Engineer: The target is UPF0102 protein D5R97_07635, from Bacillota. Its sequence is: MALLPFIGIHLTGMGGIQKQVIDRKQVGRVGEREARAYLVKEGYNICDENYTCNKGEIDFVAWDKECLVFIEVRALRSSLNFGKPFESVNWEKQKKLILLSQIYMHYKKISDCSVRFDVVSVLLDESLNLKEIELIKNAF

The binder is a nanobody, starting as: QVQLVETGGGLVQPGGSLRLSCTASGFTFSSYFMTWYRQAPGKQRELVAVIFPGNGRTNYTDSVRGRFTISRDNTKNMVYLQMNSLKPEDTAVYYCNVLIFSSWGQGTQVTVSS

Folding the sequences together gives this model.
Amino acid sequence: MALLPFIGIHLTGMGGIQKQVIDRKQVGRVGEREARAYLVKEGYNICDENYTCNKGEIDFVAWDKECLVFIEVRALRSSLNFGKPFESVNWEKQKKLILLSQIYMHYKKISDCSVRFDVVSVLLDESLNLKEIELIKNAF
Amino acid sequence: QVQLVETGGGLVQPGGSLRLSCTASGFTFSSYFMTWYRQAPGKQRELVAVIFPGNGRTNYTDSVRGRFTISRDNTKNMVYLQMNSLKPEDTAVYYCNVLIFSSWGQGTQVTVSS
């Protein structure tokens, strides 16, 4: 019973309900929604979401007390036999988020604070319900 | 305008050490990430190390992790790169920089050769 989770056709029906096939964009959107709620619950003060510039996008920017935190959300839809896929952020992705954070701080005129990079790992079931969520502080 | 001056390069044998220095001016030094890049002959510049503002956290490309240490002195507007256990593949011109700015110094040559 292993359908690939990254092929998405959205099907809705009643009665003879079929497994809903959902695309990766919807997984990402749900993952960010769950991450937002979790960050607020953990006491983060979110000051920006989906910050976009010509170099890329930052999922969340938030204050954790006096520390400015740049947050990457990693969402995956689990099918039954998959483990947790998010363990580390490779160097290329680290470099990109580091660059984006400096762009953010420069244009928002934020200075003289500690900076941190966190990852929120979100595991969703086949129906996009939250299975697990983990906040990894100082992920890099 | 932003100015960056690198010093401390030289010729060293494999296994040796060097300490690079960079003097920075023209911006609020303590507010920015400082970086070291290197460029070997015929190759593109590559990011080697980053030091964050505030708490001084650091990050490194895999090939230098455990051998190189980036540090900064905000009172002197200086950033440093301590390079230990040098290898021939570390041979390059080394540059300090700020990620968002396009201003580059002359760099300092590091040559690791027997």

Where does it sit?

Analyst: Against a helical stretch of the target from Trp91 to His106, a strand from Val115 to Phe117, and nearby loops. Numbering runs sequentially along each chain, not by an antibody scheme. All structures and outcomes here are computed predictions, untested by experiment.

Engineer: Does the G54S variant lose or gain affinity relative to the starting design?

Analyst: It loses predicted affinity. Gly54 in CDR2 only grazes target Cys113 and Ser114, and with serine the binder has no reliable placement. The loop may need glycine's small size or backbone freedom.

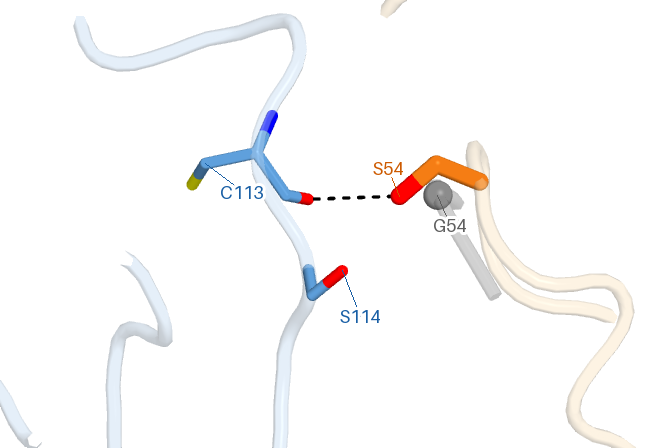
G54S, with the old residue in gray, the new side chain in orange, and target Cys113 and Ser114 in blue. Here and below, any dashes link polar atoms that lie close in one sampled model; the text counts only contacts that most of the models share.

Engineer: What's the effect of Y32L on binding?

Analyst: Strongly negative, as predicted binding goes. Tyr32 in CDR1 rests against target Gln102 and hydrogen-bonds to His106. Leucine has neither the ring nor the hydroxyl, which may be why no dependable complex emerges.

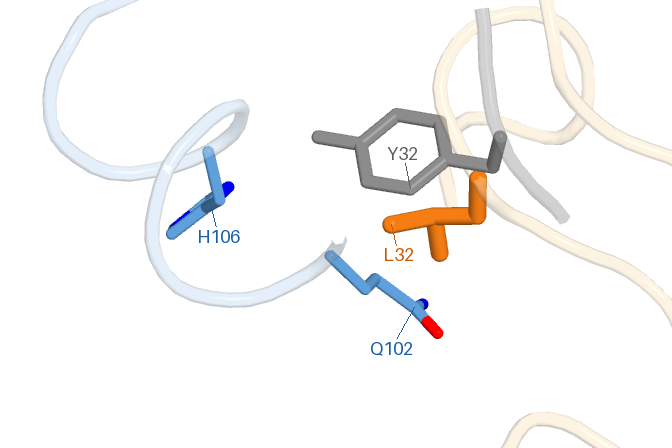
Y32L beside target Gln102 and His106.

Engineer: If we make F52L, do we lose affinity?

Analyst: No, predicted affinity is about the same. Phe52 in CDR2 lies against target Ile98 and Phe117, while leucine meets Val115 and Phe117. Another hydrophobic side chain apparently serves this patch, but without a gain, Phe52 stays.

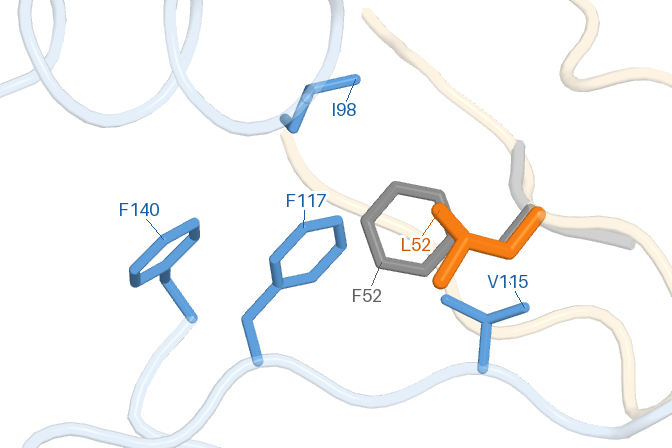
F52L with target Ile98, Val115, Phe117 and Phe140.

Engineer: I'm thinking about I100P. Worth it?

Analyst: Probably not; binding is predicted to fall. Ile100 in CDR3 contacts Gln102, Ile103 and His106 on the target helix. With proline the docking becomes uncertain, perhaps because it reaches less far and constrains the loop.

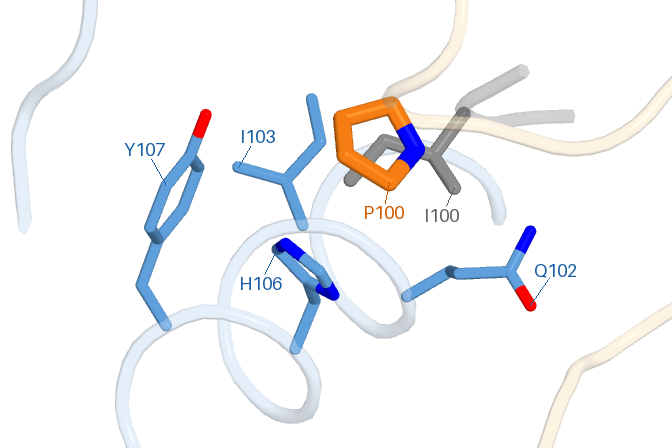
I100P with target Gln102, Ile103, His106 and Tyr107.

Engineer: What's the verdict on F33R?

Analyst: Unfavourable, with much weaker predicted binding. Phe33 in CDR1 nestles among target Ile98, Ser101, Gln102, Val115 and Phe117, and its backbone hydrogen-bonds to Gln102. Arginine yields no convincing complex, probably because burying a charge in this largely nonpolar spot is costly.

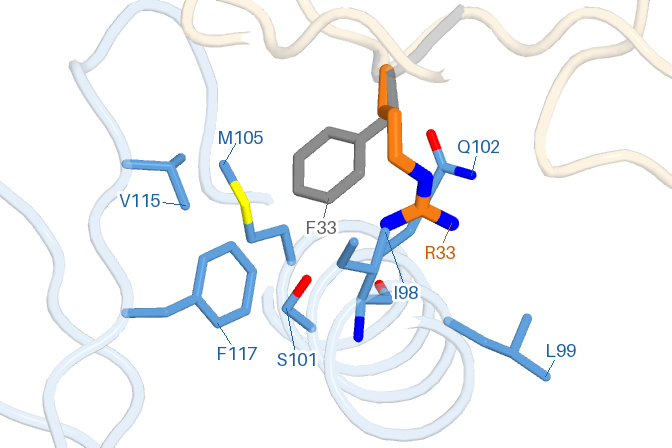
F33R laid onto the earlier design's pose, with target residues including Ile98, Gln102, Val115 and Phe117.

Engineer: Does L99R lose or gain affinity?

Analyst: It loses a great deal of predicted affinity. The binder's Leu99, in CDR3, sits against the target's Ile98 and Leu99. Those side chains offer a charge no partner, which may explain why the arginine variant cannot be placed reliably.

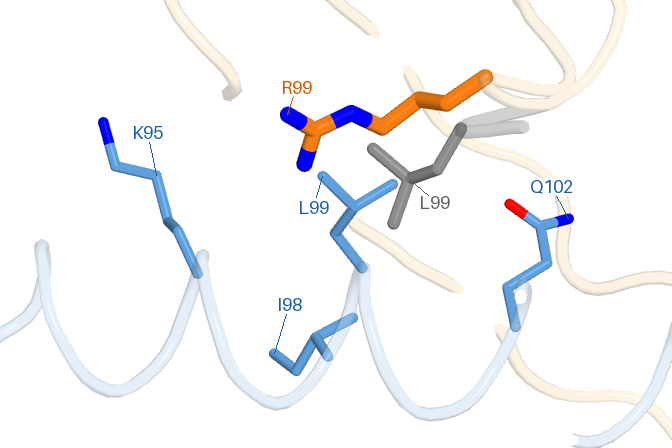
L99R with target Lys95, Ile98, Leu99 and Gln102.

Engineer: What's the effect of F52D, briefly?

Analyst: Strongly negative for predicted binding. The binder's Phe52 covers target Ile98 and Phe117, whereas aspartate leaves the binding mode unresolved. Since leucine is tolerated, the need seems to be hydrophobic bulk more than a ring.

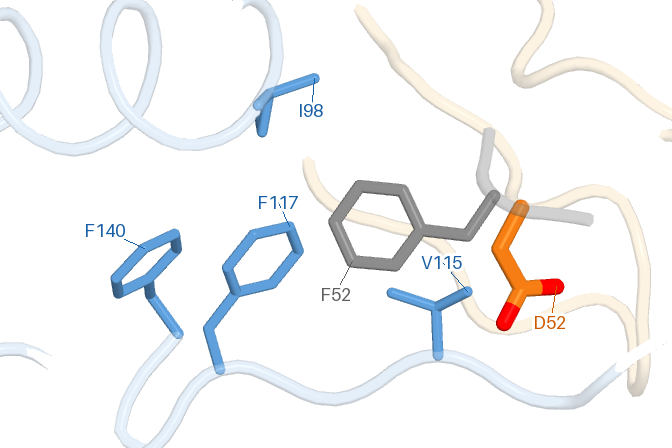
F52D with target Ile98, Val115, Phe117 and Phe140.

Engineer: If we make Y32W, do we lose affinity?

Analyst: Yes, predicted affinity falls sharply, and no clear docking remains. Tryptophan is aromatic and can donate a hydrogen bond, but its larger, differently shaped ring probably cannot reproduce tyrosine's fit to target Gln102 and His106.

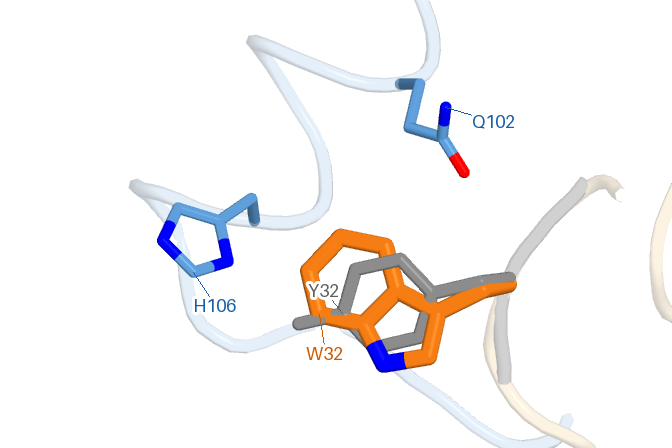
Y32W laid onto the earlier design's pose, with target Gln102 and His106.

Engineer: Is N55D worth making?

Analyst: Probably, yes. A gain in binding is predicted, and this variant becomes the current lead. Asn55 in CDR2 leans on target Ser114. Aspartate keeps that contact and adds a hydrogen bond to it from its own backbone, while binder Phe52 loses touch with target Ile98. The benefit may come from how the loop settles.

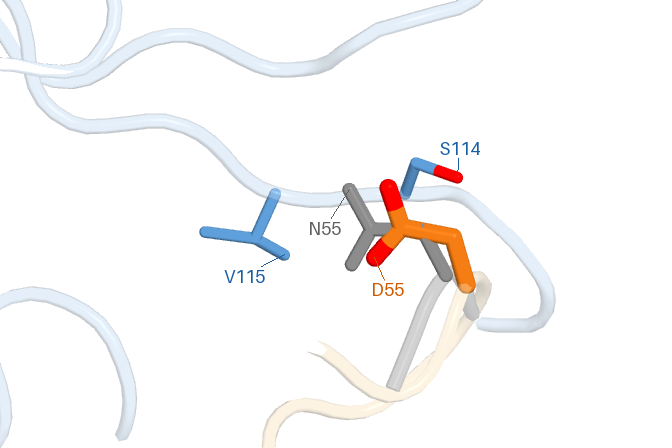
N55D beside target Ser114 and Val115.

Engineer: What's the verdict on F33Y?

Analyst: Unfavourable, with weaker predicted binding than the current lead. Tyrosine hydrogen-bonds to target Ser101 and reaches Met105, but gives up Val115, Phe117 and the backbone bond to Gln102. Among other shifts, binder Asp55 stops packing against target Ser114. Accommodating the hydroxyl seems to draw the ring away from the strand.

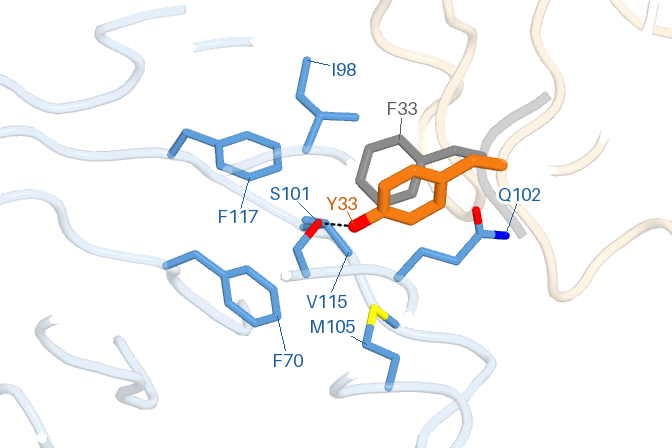
F33Y with target residues including Ser101, Gln102, Met105, Val115 and Phe117.

Engineer: Does Y32F lose or gain affinity against the current lead?

Analyst: It loses heavily in predicted affinity, with no trustworthy placement. Phenylalanine keeps the ring that meets target Gln102 and removes only the hydroxyl, so the hydrogen bond to target His106 looks important.

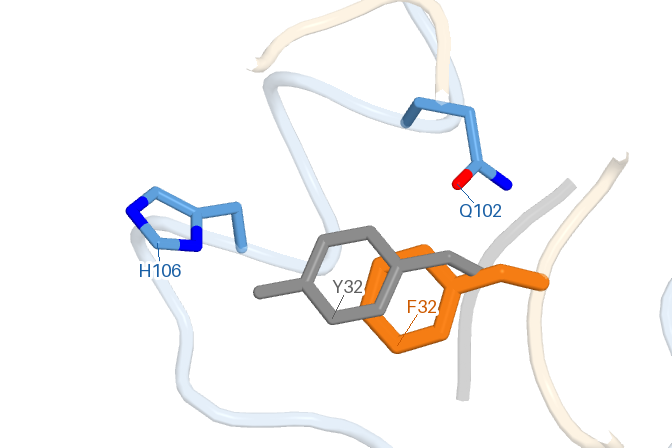
Y32F beside target Gln102 and His106.

Engineer: What's the effect of S102D?

Analyst: Positive, by prediction, so it joins N55D in the current lead. Neither serine nor aspartate at this CDR3 position touches the target consistently, so the contacts don't explain the gain.

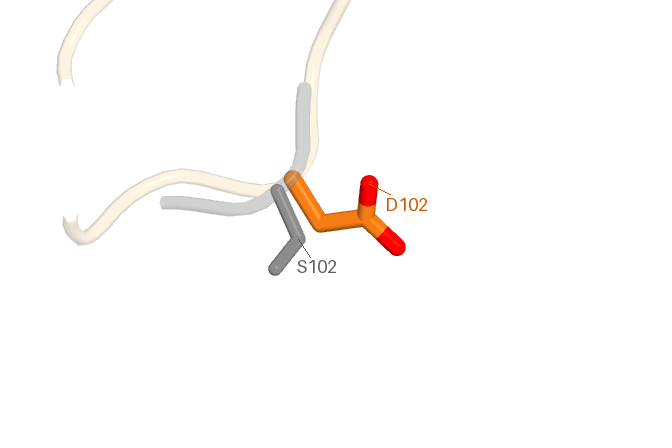
S102D, with no target residue close enough to be drawn.

Engineer: If we make P53K, do we lose affinity?

Analyst: Yes, predicted affinity drops steeply. Pro53 in CDR2 lightly brushes target Cys113, Ser114 and Val115, and with lysine the complex is poorly defined. A long, charged side chain may not fit there.

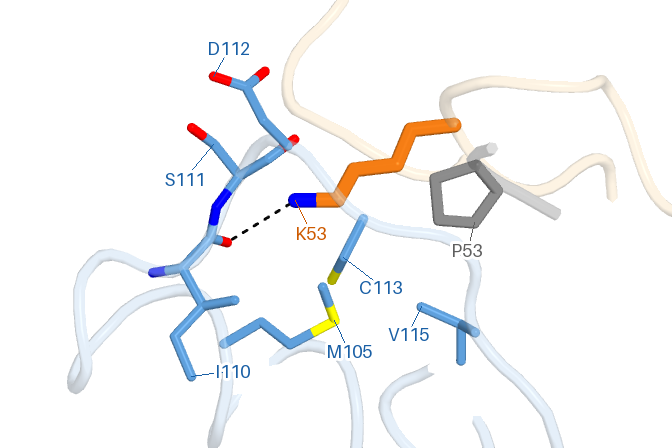
P53K with target residues including Met105, Asp112, Cys113 and Val115.

Engineer: How about P53T? Worth it?

Analyst: Probably, yes. Binding is predicted to improve, and the current lead takes this replacement. Small, polar threonine hydrogen-bonds to the backbone of target Cys113, which proline's side chain cannot do, and that plausibly helps. Packing shifts too: binder Phe33 gains target Ser101 and Met105 but loses Phe117, and target Ile98 trades binder Val50 for Phe52.

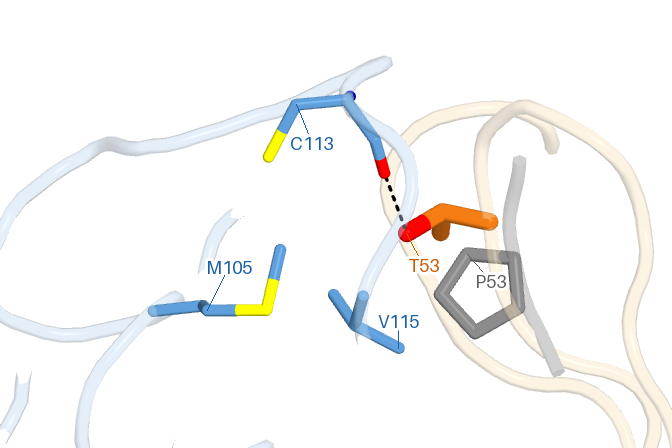
P53T with target Met105, Cys113 and Val115.

Engineer: What's the verdict on L99W?

Analyst: Unfavourable, with weaker binding expected. Tryptophan still meets target Ile98 and Leu99, but binder Phe33 loses target Ser101 and binder Ile100 loses target Gln102. Although binder Val50 regains target Ile98, the extra bulk seems to disturb the fit along the helix.

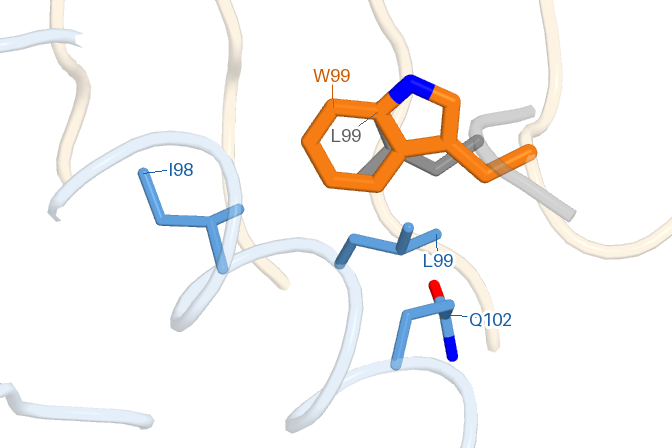
L99W with target Ile98, Leu99 and Gln102.

Engineer: Does S31Y lose or gain affinity?

Analyst: Neither gain nor loss is predicted, so Ser31 stays. This CDR1 serine only skims target Gln102, Ser111 and Asp112, while tyrosine lies against the latter two. Covering that polar loop apparently adds little.

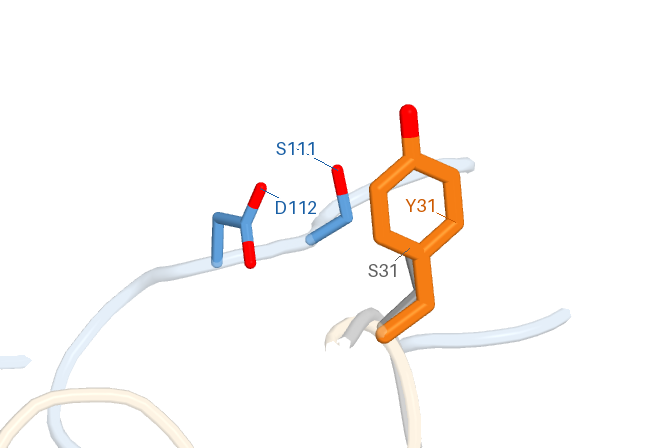
S31Y beside target Ser111 and Asp112.

Engineer: What's the effect of F33G?

Analyst: Strongly negative for modelled binding. The ring's contacts with target Ile98, Ser101, Gln102, Met105 and Val115 shrink to a faint touch on Gln102. Binder Ser30 and Thr53 also lose their hydrogen bonds to target Asp112 and Cys113, respectively. New contacts form elsewhere, but apparently cannot make up for the missing ring.

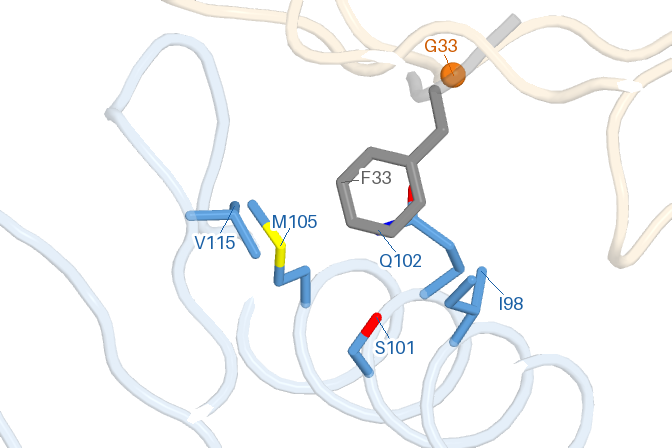
F33G with target Ile98, Ser101, Gln102, Met105 and Val115.

Engineer: If we make F52Y, do we lose affinity?

Analyst: No, predicted affinity is roughly kept. Tyrosine holds target Ile98 and Phe117 but drops Val115, while binder Val50 picks up target Ile98. The ring seems to do much the same job, and Phe52 stays.

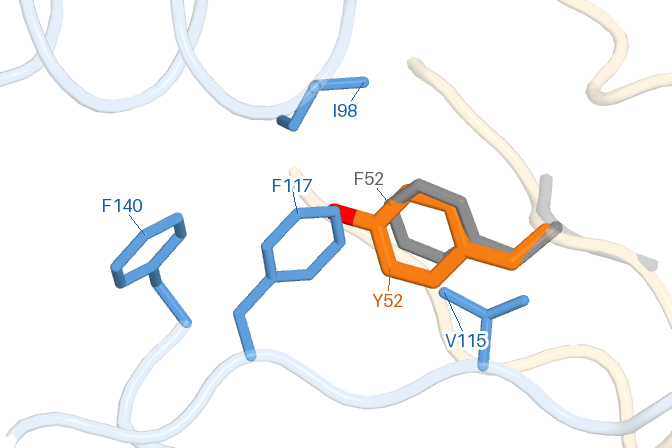
F52Y with target Ile98, Val115, Phe117 and Phe140.

Engineer: Which design comes out best overall?

Analyst: N55D/S102D/P53T, which is predicted to bind far better than the start and has a confidently modelled interface. Its sequence is: QVQLVETGGGLVQPGGSLRLSCTASGFTFSSYFMTWYRQAPGKQRELVAVIFTGDGRTNYTDSVRGRFTISRDNTKNMVYLQMNSLKPEDTAVYYCNVLIFDSWGQGTQVTVSS

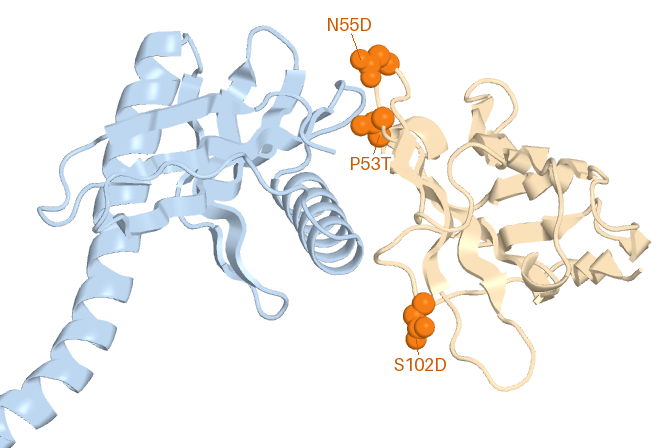
The whole final complex, with the target pale blue, the binder pale orange and the side chains of N55D/S102D/P53T as orange spheres.

Engineer: So what does this target want from a binder?

Analyst: The predictions favour a closely fitted hydrophobic centre. Binder Phe33 bridges the target's helix and strand, while binder Leu99 and Ile100 lie along the helix. Binder position 52 needs nonpolar bulk near target Phe117, with phenylalanine, leucine and tyrosine all serving.

Around that centre, they favour well-placed hydrogen bonds: binder Tyr32 to target His106, and binder Thr53, Gly54 and Asp55 to the target loop at Cys113 and Ser114. Binder Asp102 is favoured for no evident structural reason. Binder Leu47, Arg57, Asn59 and Thr61 extend the interface to target residues including Trp91, Gln94 and Asn138, but no variant tests them.

The predictions argue against arginine at binder positions 33 and 99, aspartate at 52, lysine at 53, serine at 54 and proline at 100. They also disfavour removing the ring at 33 or enlarging 99 to tryptophan. Even one hydroxyl matters: they favour keeping it at 32 and leaving it off at 33.